# Designing a minibinder against a bacterial DinB family protein

A tyrosine, with its broad ring and hydrogen-bonding tip, stands out on one helix of this bacterial DinB family protein. Around it lies a site made of helices and loops, and a 77-residue minibinder is modelled against that site.

Target sequence: MNKGSFAVLLQTLFNELVHGSPDRGARTYMLNQGDLGLLASLDRLSSTEASATHGGGGSIAAHVDHLRYGLSLLNRWANGVPPPWPDMDWTASWRRNIVSDDEWQKLREELRREADAWAQVLRTPRDVSDVEVGWMAGSVAHLAYHMGAIRQIDRTARGPTAEDEARAEAELRGSRG

Starting binder: SDDFFDFLFSDFFDDDDIDNDGPKDIAKEIAKEFEDEELGLLAGALYIGLVLINGNNEKKAKKQTDKIMDLIESSLD

This is the structural model for those sequences.
Amino acid sequence: MNKGSFAVLLQTLFNELVHGSPDRGARTYMLNQGDLGLLASLDRLSSTEASATHGGGGSIAAHVDHLRYGLSLLNRWANGVPPPWPDMDWTASWRRNIVSDDEWQKLREELRREADAWAQVLRTPRDVSDVEVGWMAGSVAHLAYHMGAIRQIDRTARGPTAEDEARAEAELRGSRG
Amino acid sequence: SDDFFDFLFSDFFDDDDIDNDGPKDIAKEIAKEFEDEELGLLAGALYIGLVLINGNNEKKAKKQTDKIMDLIESSLD
Repeated sequence: MNKGSFAVLLQTLFNELVHGSPDRGARTYMLNQGDLGLLASLDRLSSTEASATHGGGGSIAAHVDHLRYGLSLLNRWANGVPPPWPDMDWTASWRRNIVSDDEWQKLREELRREADAWAQVLRTPRDVSDVEVGWMAGSVAHLAYHMGAIRQIDRTARGPTAEDEARAEAELRGSRG
Repeated sequence: SDDFFDFLFSDFFDDDDIDNDGPKDIAKEIAKEFEDEELGLLAGALYIGLVLINGNNEKKAKKQTDKIMDLIESSLD
């Protein structure tokens, strides 16, 4: 297998999580049909909902800022900057638990920019070591985990269930009939 | 390099703000199915994420994880 197939696969998976299914009836690997992805989920939340904490864990805003930070590190690595790992502060990426309306809007925009840049990196075939393959594939699992955590914190962020998907298919079939 | 991969997955096994103990146990068993330790960690973490995204449907998440891992492994051969 050439590295182009790996790059296309990872970009497809990553973009599905971020943007959902772009076409009606398009095959999805991870999300139920009709799920518009992480960014659309975040757009449904107010800054107050994003700042709410549950059970001693981080708020949705903290998860989003943490995701943004990790992607920013990966984008810096991809852009030829010396590896940022010696100067990174993974724990500090969790500190922004409360956001104003303006901060919430800016944070979502920053996440969008980092995610779209990283999708472009994933799309572009490159010579990478086995370790770097781990970082690239790991970024997909990392995004999936935090997207799931966000959806557990607040039901407004949730996508369609399997039952919602089956109901929609049945209604579409009946309407054609 | 040697620590960044581990940092990506530290969230999955040490996060206390959501109830993921059940999926965590299953993810550890999934990870053991792989000879390559990093592929095992990736599969386990992906499983946890998919359970959480899809409303705790463990059977579906396992099926999705298996398919995605098969695709990843095929794309690397």

Every structure and outcome here is a model's prediction, untested by experiment. Each variant is built on the running best and compared with it, and mutations are always in the binder.

## Variant 1

Only variants that improve binding are worth keeping. Does tryptophan in place of Asp11, with glutamine in place of Asn54, qualify?

Prediction: It doesn't; binding is flat. Asp11 hydrogen-bonds to the target's His66, His142 and His146, whereas tryptophan leans on target Tyr145. Gln54 keeps the bond to the target's Met30 backbone and adds one to Asn32. The histidine bonds are either dispensable or offset by the gains.

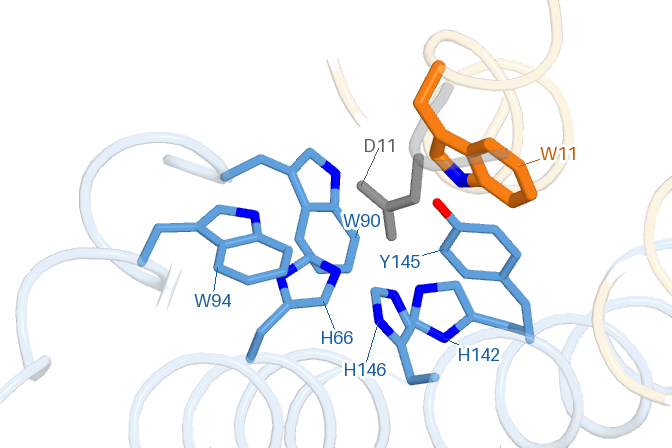
Tryptophan in place of Asp11 near target His66, His142, Tyr145 and His146, with the old side chain gray, the new one orange and target residues blue. Dashes in these pictures mark polar contacts in a single prediction; the description keeps to bonds found in a majority of the models.

## Variant 2

How does a variant with arginine in place of both Leu50 and Asn54 compare with the running best in affinity?

Prediction: It falls far short. Arg50 still meets target Met30, and Arg54 forms a salt bridge with target Glu165. However, the binder's hydrogen bonds from positions 54 and 64 to the Met30 backbone disappear, as does that from Lys60 to target Asn32. Two long, charged side chains may be too much for this loop.

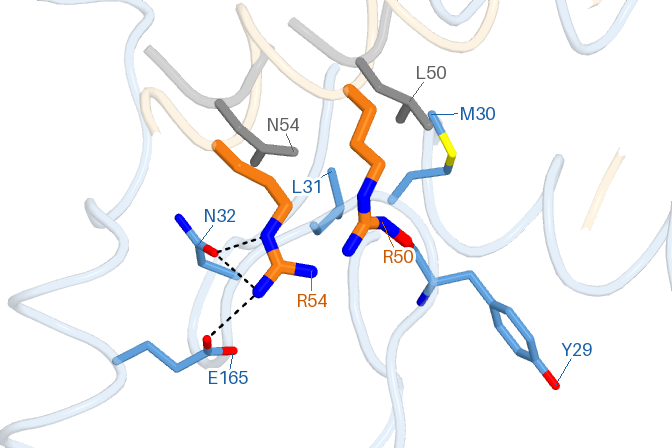
Arginine in place of Leu50 and Asn54, with target Tyr29, Met30, Asn32 and Glu165.

## Variant 3

Are asparagine in place of Asp17, valine in place of Ile18, glutamate in place of Lys67 and alanine in place of Ser75 together harmful or helpful?

Prediction: Neither; roughly neutral. Glu67 turns a like-charge approach to target Arg27 into a salt bridge, but Asn17 gives up hydrogen bonds to target Gly58 and His63. Val18 keeps its predecessor's partners, and Ala75 still touches target Phe6.

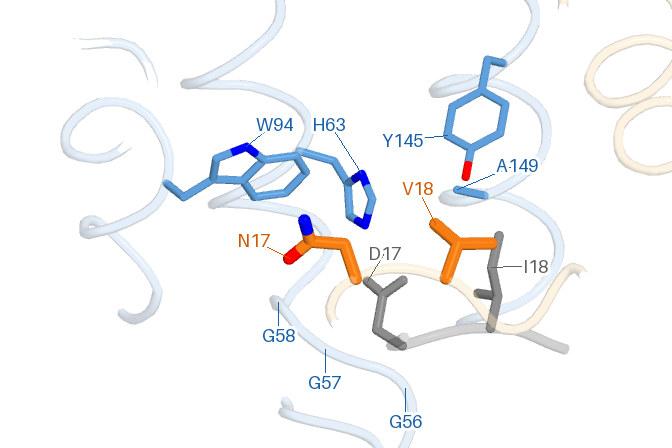
Asparagine in place of Asp17 and valine in place of Ile18, with target Gly58, His63, Trp94 and Tyr145.

## Variant 4

Is a variant with tyrosine in place of Lys60 and phenylalanine in place of Ser75 worse at binding than the running best?

Prediction: No, they're comparable. Phe75 extends its reach to the target's Met1 and Leu9. Tyr60 trades a hydrogen bond to target Asn32 for contact with Met30, and binder Gln64 loses its hold on that methionine. Added nonpolar contact may balance the lost bonds.

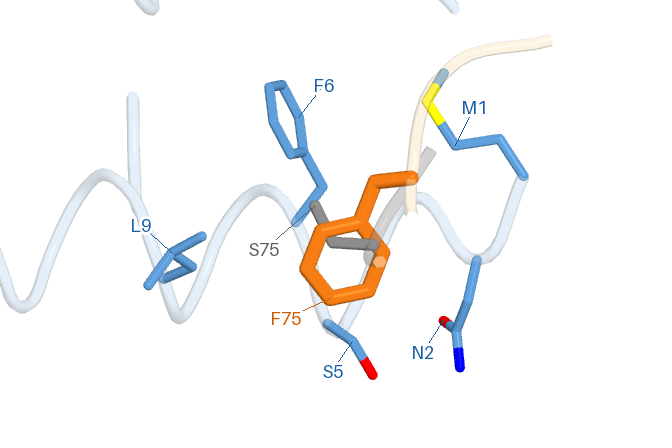
Phenylalanine in place of Ser75, with target Met1, Ser5, Phe6 and Leu9.

## Variant 5

Would leucine in place of Asn56, with phenylalanine in place of Ser75, let the binder outcompete the running best?

Prediction: Plausibly not; they look evenly matched. Phe75 again reaches target Leu9, while Leu56 finds no lasting partner. Binder Asp11 loses its histidine bonds as binder Phe9 settles against target Gly138 and Ala141. Bulk at position 75 has now twice brought no net gain.

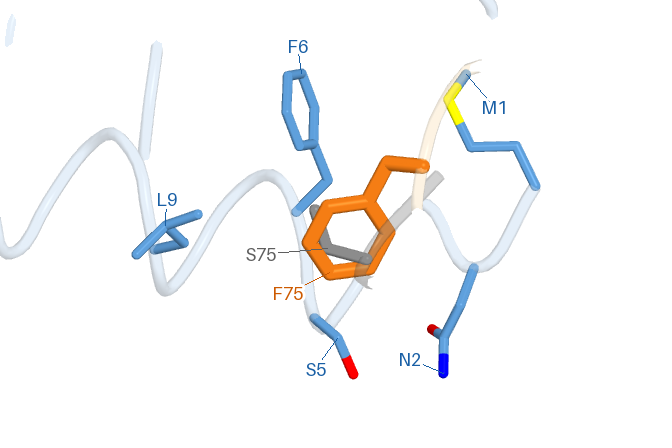
Phenylalanine in place of Ser75, with target Asn2, Ser5, Phe6 and Leu9.

## Variant 6

Does methionine in place of Phe12, with serine in place of Asp77, qualify as an improvement in binding?

Prediction: It doesn't; binding is level. Flexible Met12 covers target His142 and Tyr145 as the ring does, so position 12 seems not to need an aromatic. Ser77 stays clear of the target, which Asp77 only grazes.

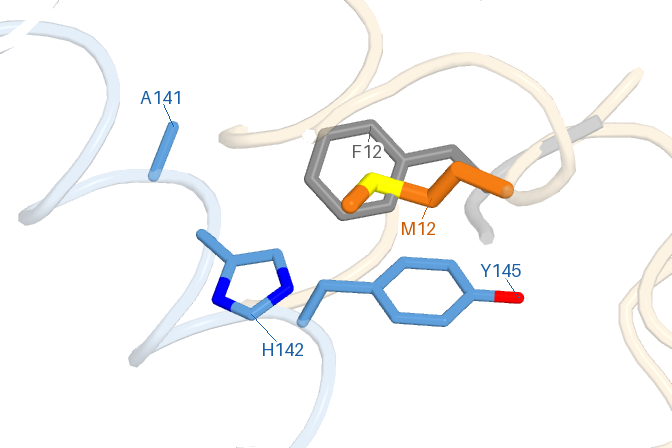
Methionine in place of Phe12, with target Ala141, His142 and Tyr145.

## Variant 7

How does the affinity of a variant with tyrosine in place of Asp17 and valine in place of Ile18 compare with the running best?

Prediction: It matches closely. Tyr17 leaves the target's Gly58 and His63 for Trp94, and Val18 stays against target Tyr145 and Ala149. As in variant 3, Asp17's hydrogen bonds appear replaceable.

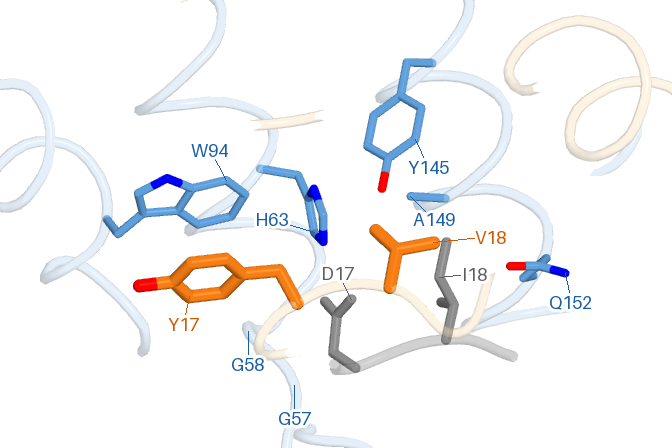
Tyrosine in place of Asp17 and valine in place of Ile18, with target His63, Trp94, Tyr145 and Ala149.

## Variant 8

Is leucine in place of Phe12, with asparagine in place of Leu52, harmful or helpful to the complex?

Prediction: Helpful, and this becomes the running best with both mutations. Leu12 keeps target Tyr145 but releases His142. Asn52 sits against target Gly148 and Gln152, where an amide may suit the partly polar surroundings. Binder Phe5 and Phe9 gain contact with target Gly138 while Asp11 loses its histidine bonds. Similar shifts occur in neutral variants, so contacts do not fully explain the gain, and neither mutation can take sole credit.

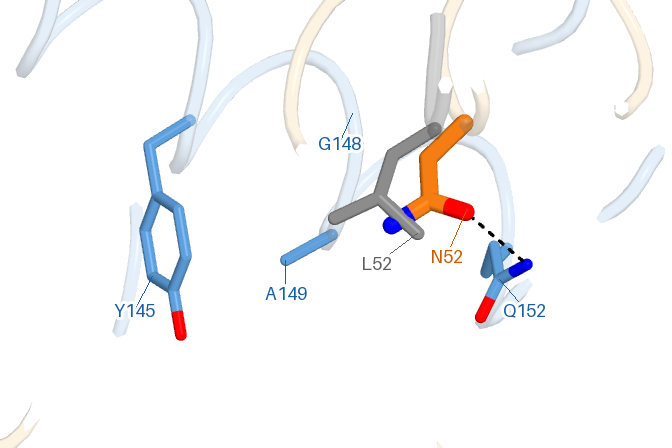
Asparagine in place of Leu52, with target Tyr145, Gly148, Ala149 and Gln152.

## Variant 9

Does a variant with valine in place of Leu42 and glutamate in place of Lys67 bind worse than the running best?

Prediction: No, about equally. The shorter Val42 still reaches target Ala137 and Ala141. Glu67 again pairs with target Arg27, and again the variant gains nothing overall, perhaps because water competes for such charges.

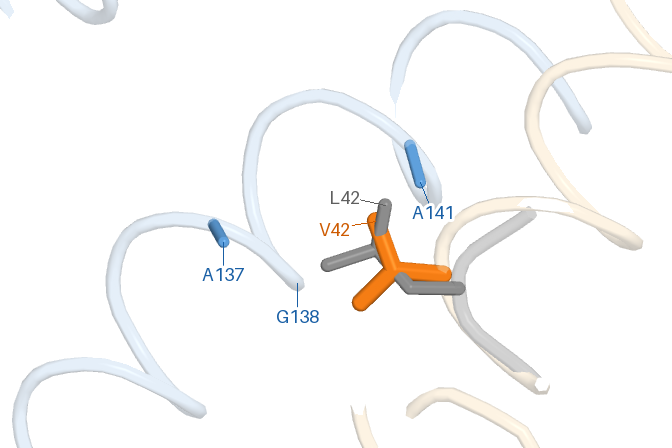
Valine in place of Leu42, with target Ala137, Gly138 and Ala141.

## Variant 10

Would the binder outcompete the running best with threonine in place of Phe4, valine in place of Leu42, glycine in place of Ala45 and asparagine in place of Leu71?

Prediction: Plausibly not; it looks like a tie. Phe4 nestles among the target's Leu74, Trp85, Met88, Trp90 and Trp135, while Thr4 reaches only Pro83 and Trp85. Asn71 lets go of target Tyr29, and positions 42 and 45 keep their neighbours. Binder Phe5 and Phe7 pick up target Trp135 and Leu73 respectively, which may compensate.

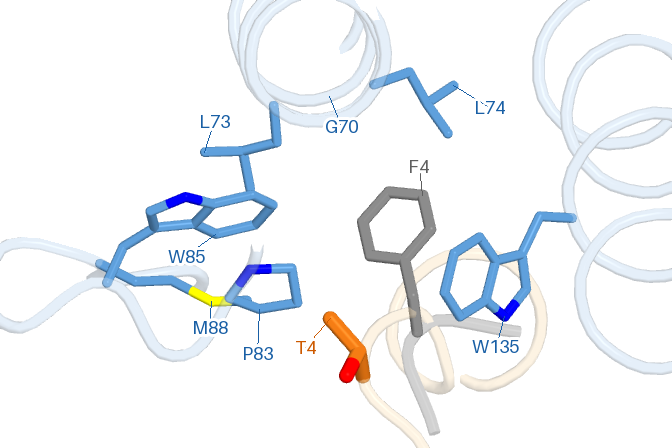
Threonine in place of Phe4, with target Leu74, Pro83, Trp85, Met88 and Trp135.

## Variant 11

Consider methionine in place of both Phe4 and Leu42, tyrosine in place of Leu12 and valine in place of Ala45. Does this set qualify by improving binding?

Prediction: It doesn't; binding is essentially unchanged. Met4 lies among target Leu73, Leu74, Trp85 and Trp135, Tyr12 hydrogen-bonds to target His142 and His146, and Val45 presses on target Ala141 and Tyr145. Met42 stays by target Ala137. Binder Phe5 and Phe7 lose contacts, possibly cancelling the gains.

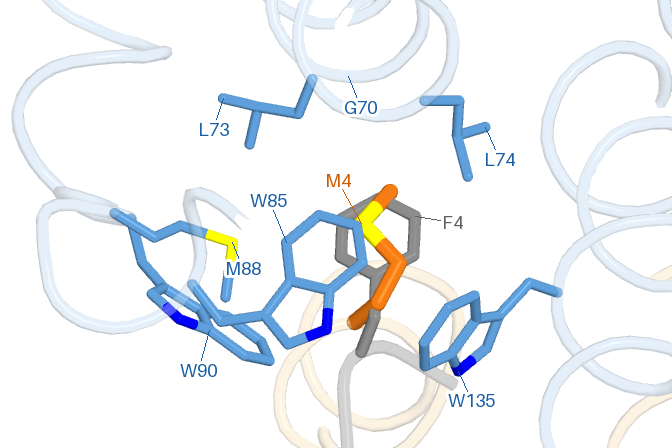
Methionine in place of Phe4, with target Leu73, Leu74, Trp85 and Trp135.

## Variant 12

How does affinity compare with the running best given isoleucine in place of Asn54, glutamine in place of Lys60, phenylalanine in place of Leu71 and arginine in place of Ile72?

Prediction: It falls short. Isoleucine's side chain cannot bond to the target's Met30 backbone, and binder Gln64 loses its bond there too. Gln60 keeps target Asn32 but lacks lysine's salt bridge with Glu165. Phe71 and Arg72 both meet target Phe6. The weakened polar grip is a plausible cause, though no mutation is isolated.

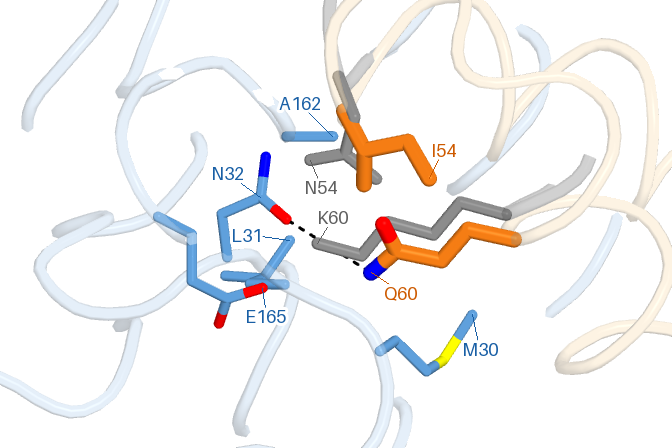
Isoleucine in place of Asn54 and glutamine in place of Lys60, with target Met30, Asn32 and Glu165.

## Variant 13

Is it harmful or helpful to combine valine in place of Lys60, proline in place of Gln64, asparagine in place of Leu71 and leucine in place of Asp77?

Prediction: Very harmful. Val60 abandons target Asn32 and Glu165. Pro64 loses the bond to the target's Met30 backbone and may distort the binder's fourth helix. Asn71 is tolerated in variant 10 and position 77 stays off the target, so suspicion falls on positions 60 and 64.

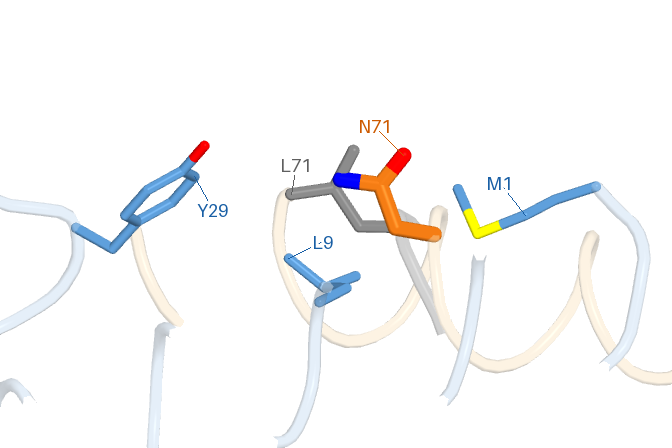
Asparagine in place of Leu71, with target Met1, Leu9 and Tyr29.

## Variant 14

Is binding worse than the running best with leucine in place of Phe4, methionine in place of Leu8, valine in place of Ile18 and phenylalanine in place of Leu46?

Prediction: No, it's better, and all four mutations carry into the new running best. Leu46 only brushes the target, whereas Phe46 rests against its Met30, Val140 and Ala141, plausibly filling a nonpolar gap. Leu4 exchanges target Met88 and Trp90 for Leu73, and Met8 exchanges target Trp90 for Ser139. Val18 makes no lasting contact. The credit belongs to the set.

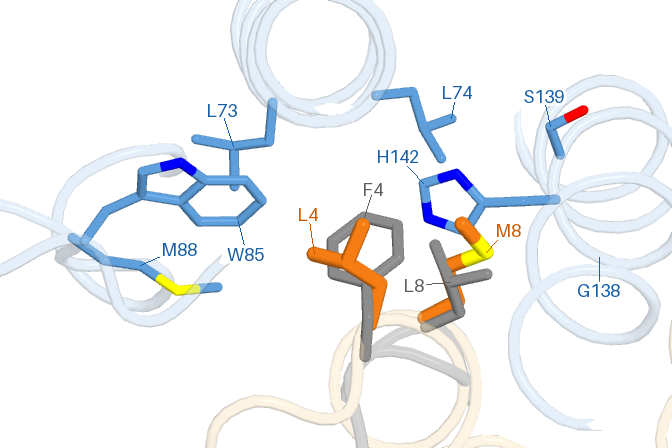
Leucine in place of Phe4 and methionine in place of Leu8, with target Leu73, Trp85, Gly138, Ser139 and His142.

## Variant 15

Would a variant with lysine in place of Leu50 and tryptophan in place of Ile53 outcompete the running best?

Prediction: No, plausibly it would lose by a wide margin. Trp53 reaches beyond the target's Ala144 and Met147 to Leu17, Leu31 and Arg151, and Lys50 swaps nonpolar contact with target Met30 for a bond to its backbone. Yet binder Lys60 and Gln64 lose their hydrogen bonds to that loop, as in variant 2. Bulk, charge or both may disturb the fit.

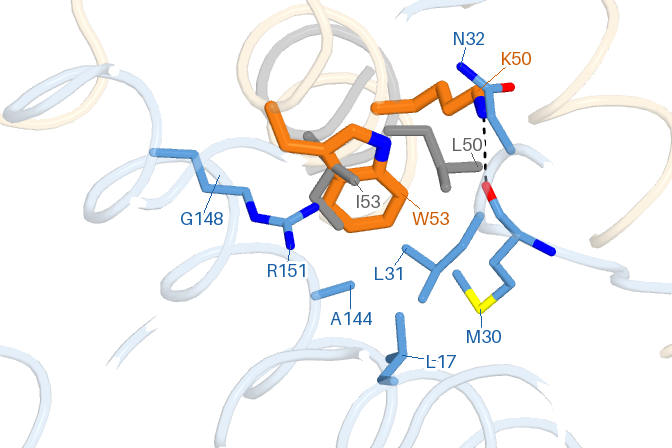
Lysine in place of Leu50 and tryptophan in place of Ile53, with target Leu17, Met30, Ala144 and Arg151.

## Variant 16

Does leucine in place of Glu73, with alanine in place of Ser75, earn a place by improving binding?

Prediction: It doesn't; binding holds steady. Neither residue at position 73 engages the target. Ala75 touches target Phe6 just as serine does, suggesting that the hydroxyl contributes little.

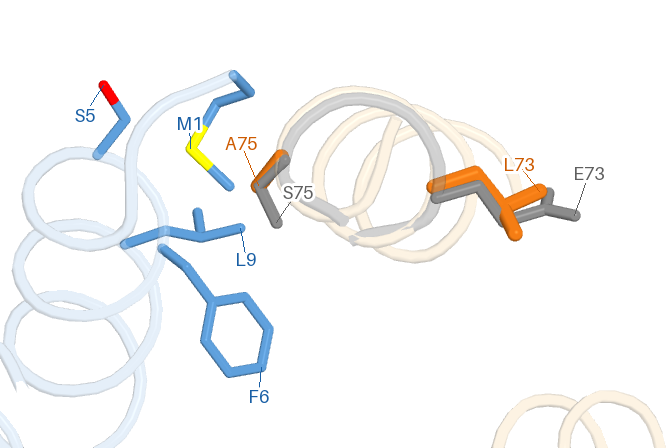
Leucine in place of Glu73 and alanine in place of Ser75, with target Ser5, Phe6 and Leu9.

## Variant 17

Where does affinity stand against the running best with histidine in place of Leu4, valine in place of Ile48, tyrosine in place of Lys60 and glutamate in place of Leu76?

Prediction: It is lower. His4 loses target Leu73 and Leu74, Tyr60 loses target Asn32 and Glu165, and charged Glu76 leaves the nonpolar target residues Phe6 and Val133. Val48 keeps target Tyr145. Earlier variants tolerate Thr4 and Tyr60, so the cause may be Glu76 or the accumulated losses.

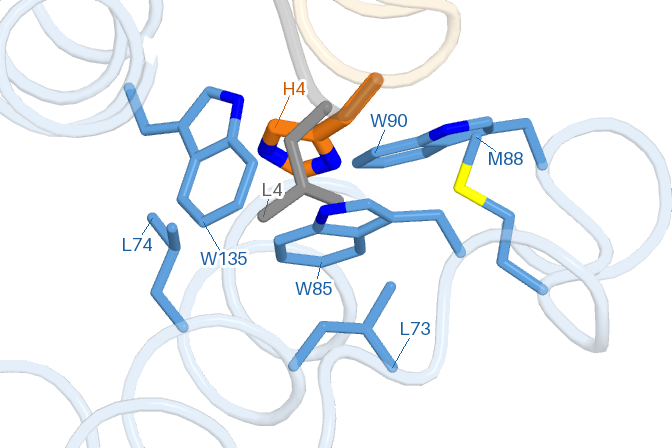
Histidine in place of Leu4, with target Leu73, Leu74, Trp85 and Trp135.

## Variant 18

Is asparagine in place of Asp17, with serine in place of Asp77, harmful or helpful?

Prediction: Neither, to any clear degree. Asp17 has no stable partner in the running best, and Asn17 gains a hydrogen bond to target Tyr145. Position 77 only skims target Met1 either way. A bond from a potentially mobile loop may be worth little.

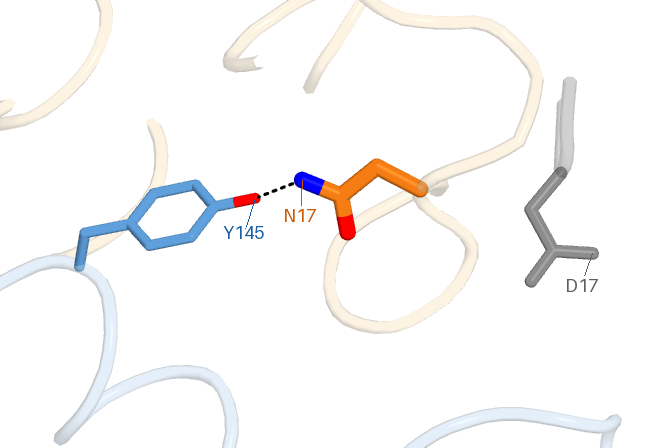
Asparagine in place of Asp17 beside target Tyr145, with the old binder laid onto the new pose.

## The overall best

Variant 14 is the best design, with a confidently modelled interface and better predicted binding than the start. It carries Leu12 and Asn52 from variant 8, plus Leu4, Met8, Val18 and Phe46.

Final binder: SDDLFDFMFSDLFDDDDVDNDGPKDIAKEIAKEFEDEELGLLAGAFYIGLVNINGNNEKKAKKQTDKIMDLIESSLD

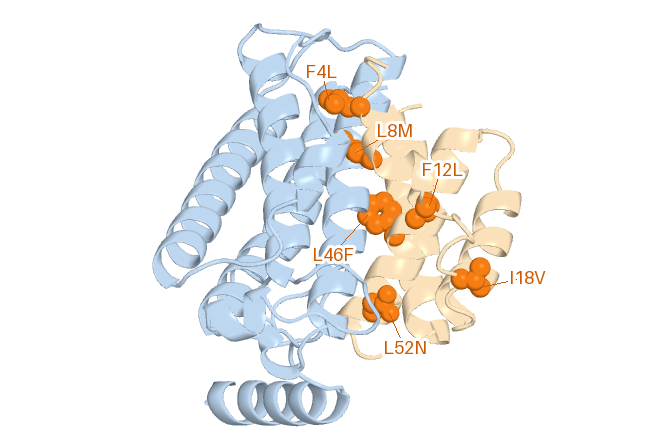
The final complex, with the target pale blue, the binder pale orange and side chains that differ from the start as orange spheres.

## What this target wants

The predictions favor broad nonpolar coverage. Binder Leu4 and Phe7 meet the target's tryptophan-rich patch, while Phe5, Met8 and Phe9 cover the helix around target Gly138. Binder Leu12 and Ile48 flank target Tyr145, Phe46 spans target Met30 and Ala141, and Leu76 rests on target Phe6 and Val133. Positions 4, 12 and 42 accept several uncharged side chains.

The region around the target's Met30 loop looks least forgiving. Here the predictions favor medium-sized aliphatic residues at binder positions 50 and 53, amides at 54 and 64 to bond to the target backbone, and lysine at 60 for target Asn32 and Glu165. The best design also offers Asn52 to target Gln152.

The mutations to avoid, each seen only in combination, are positive charge at 50, tryptophan at 53, arginine or isoleucine at 54, proline at 64 and glutamate at 76. Variants that add bulk at 75, a salt bridge at 67 or new partners at 17 bring no predicted gain.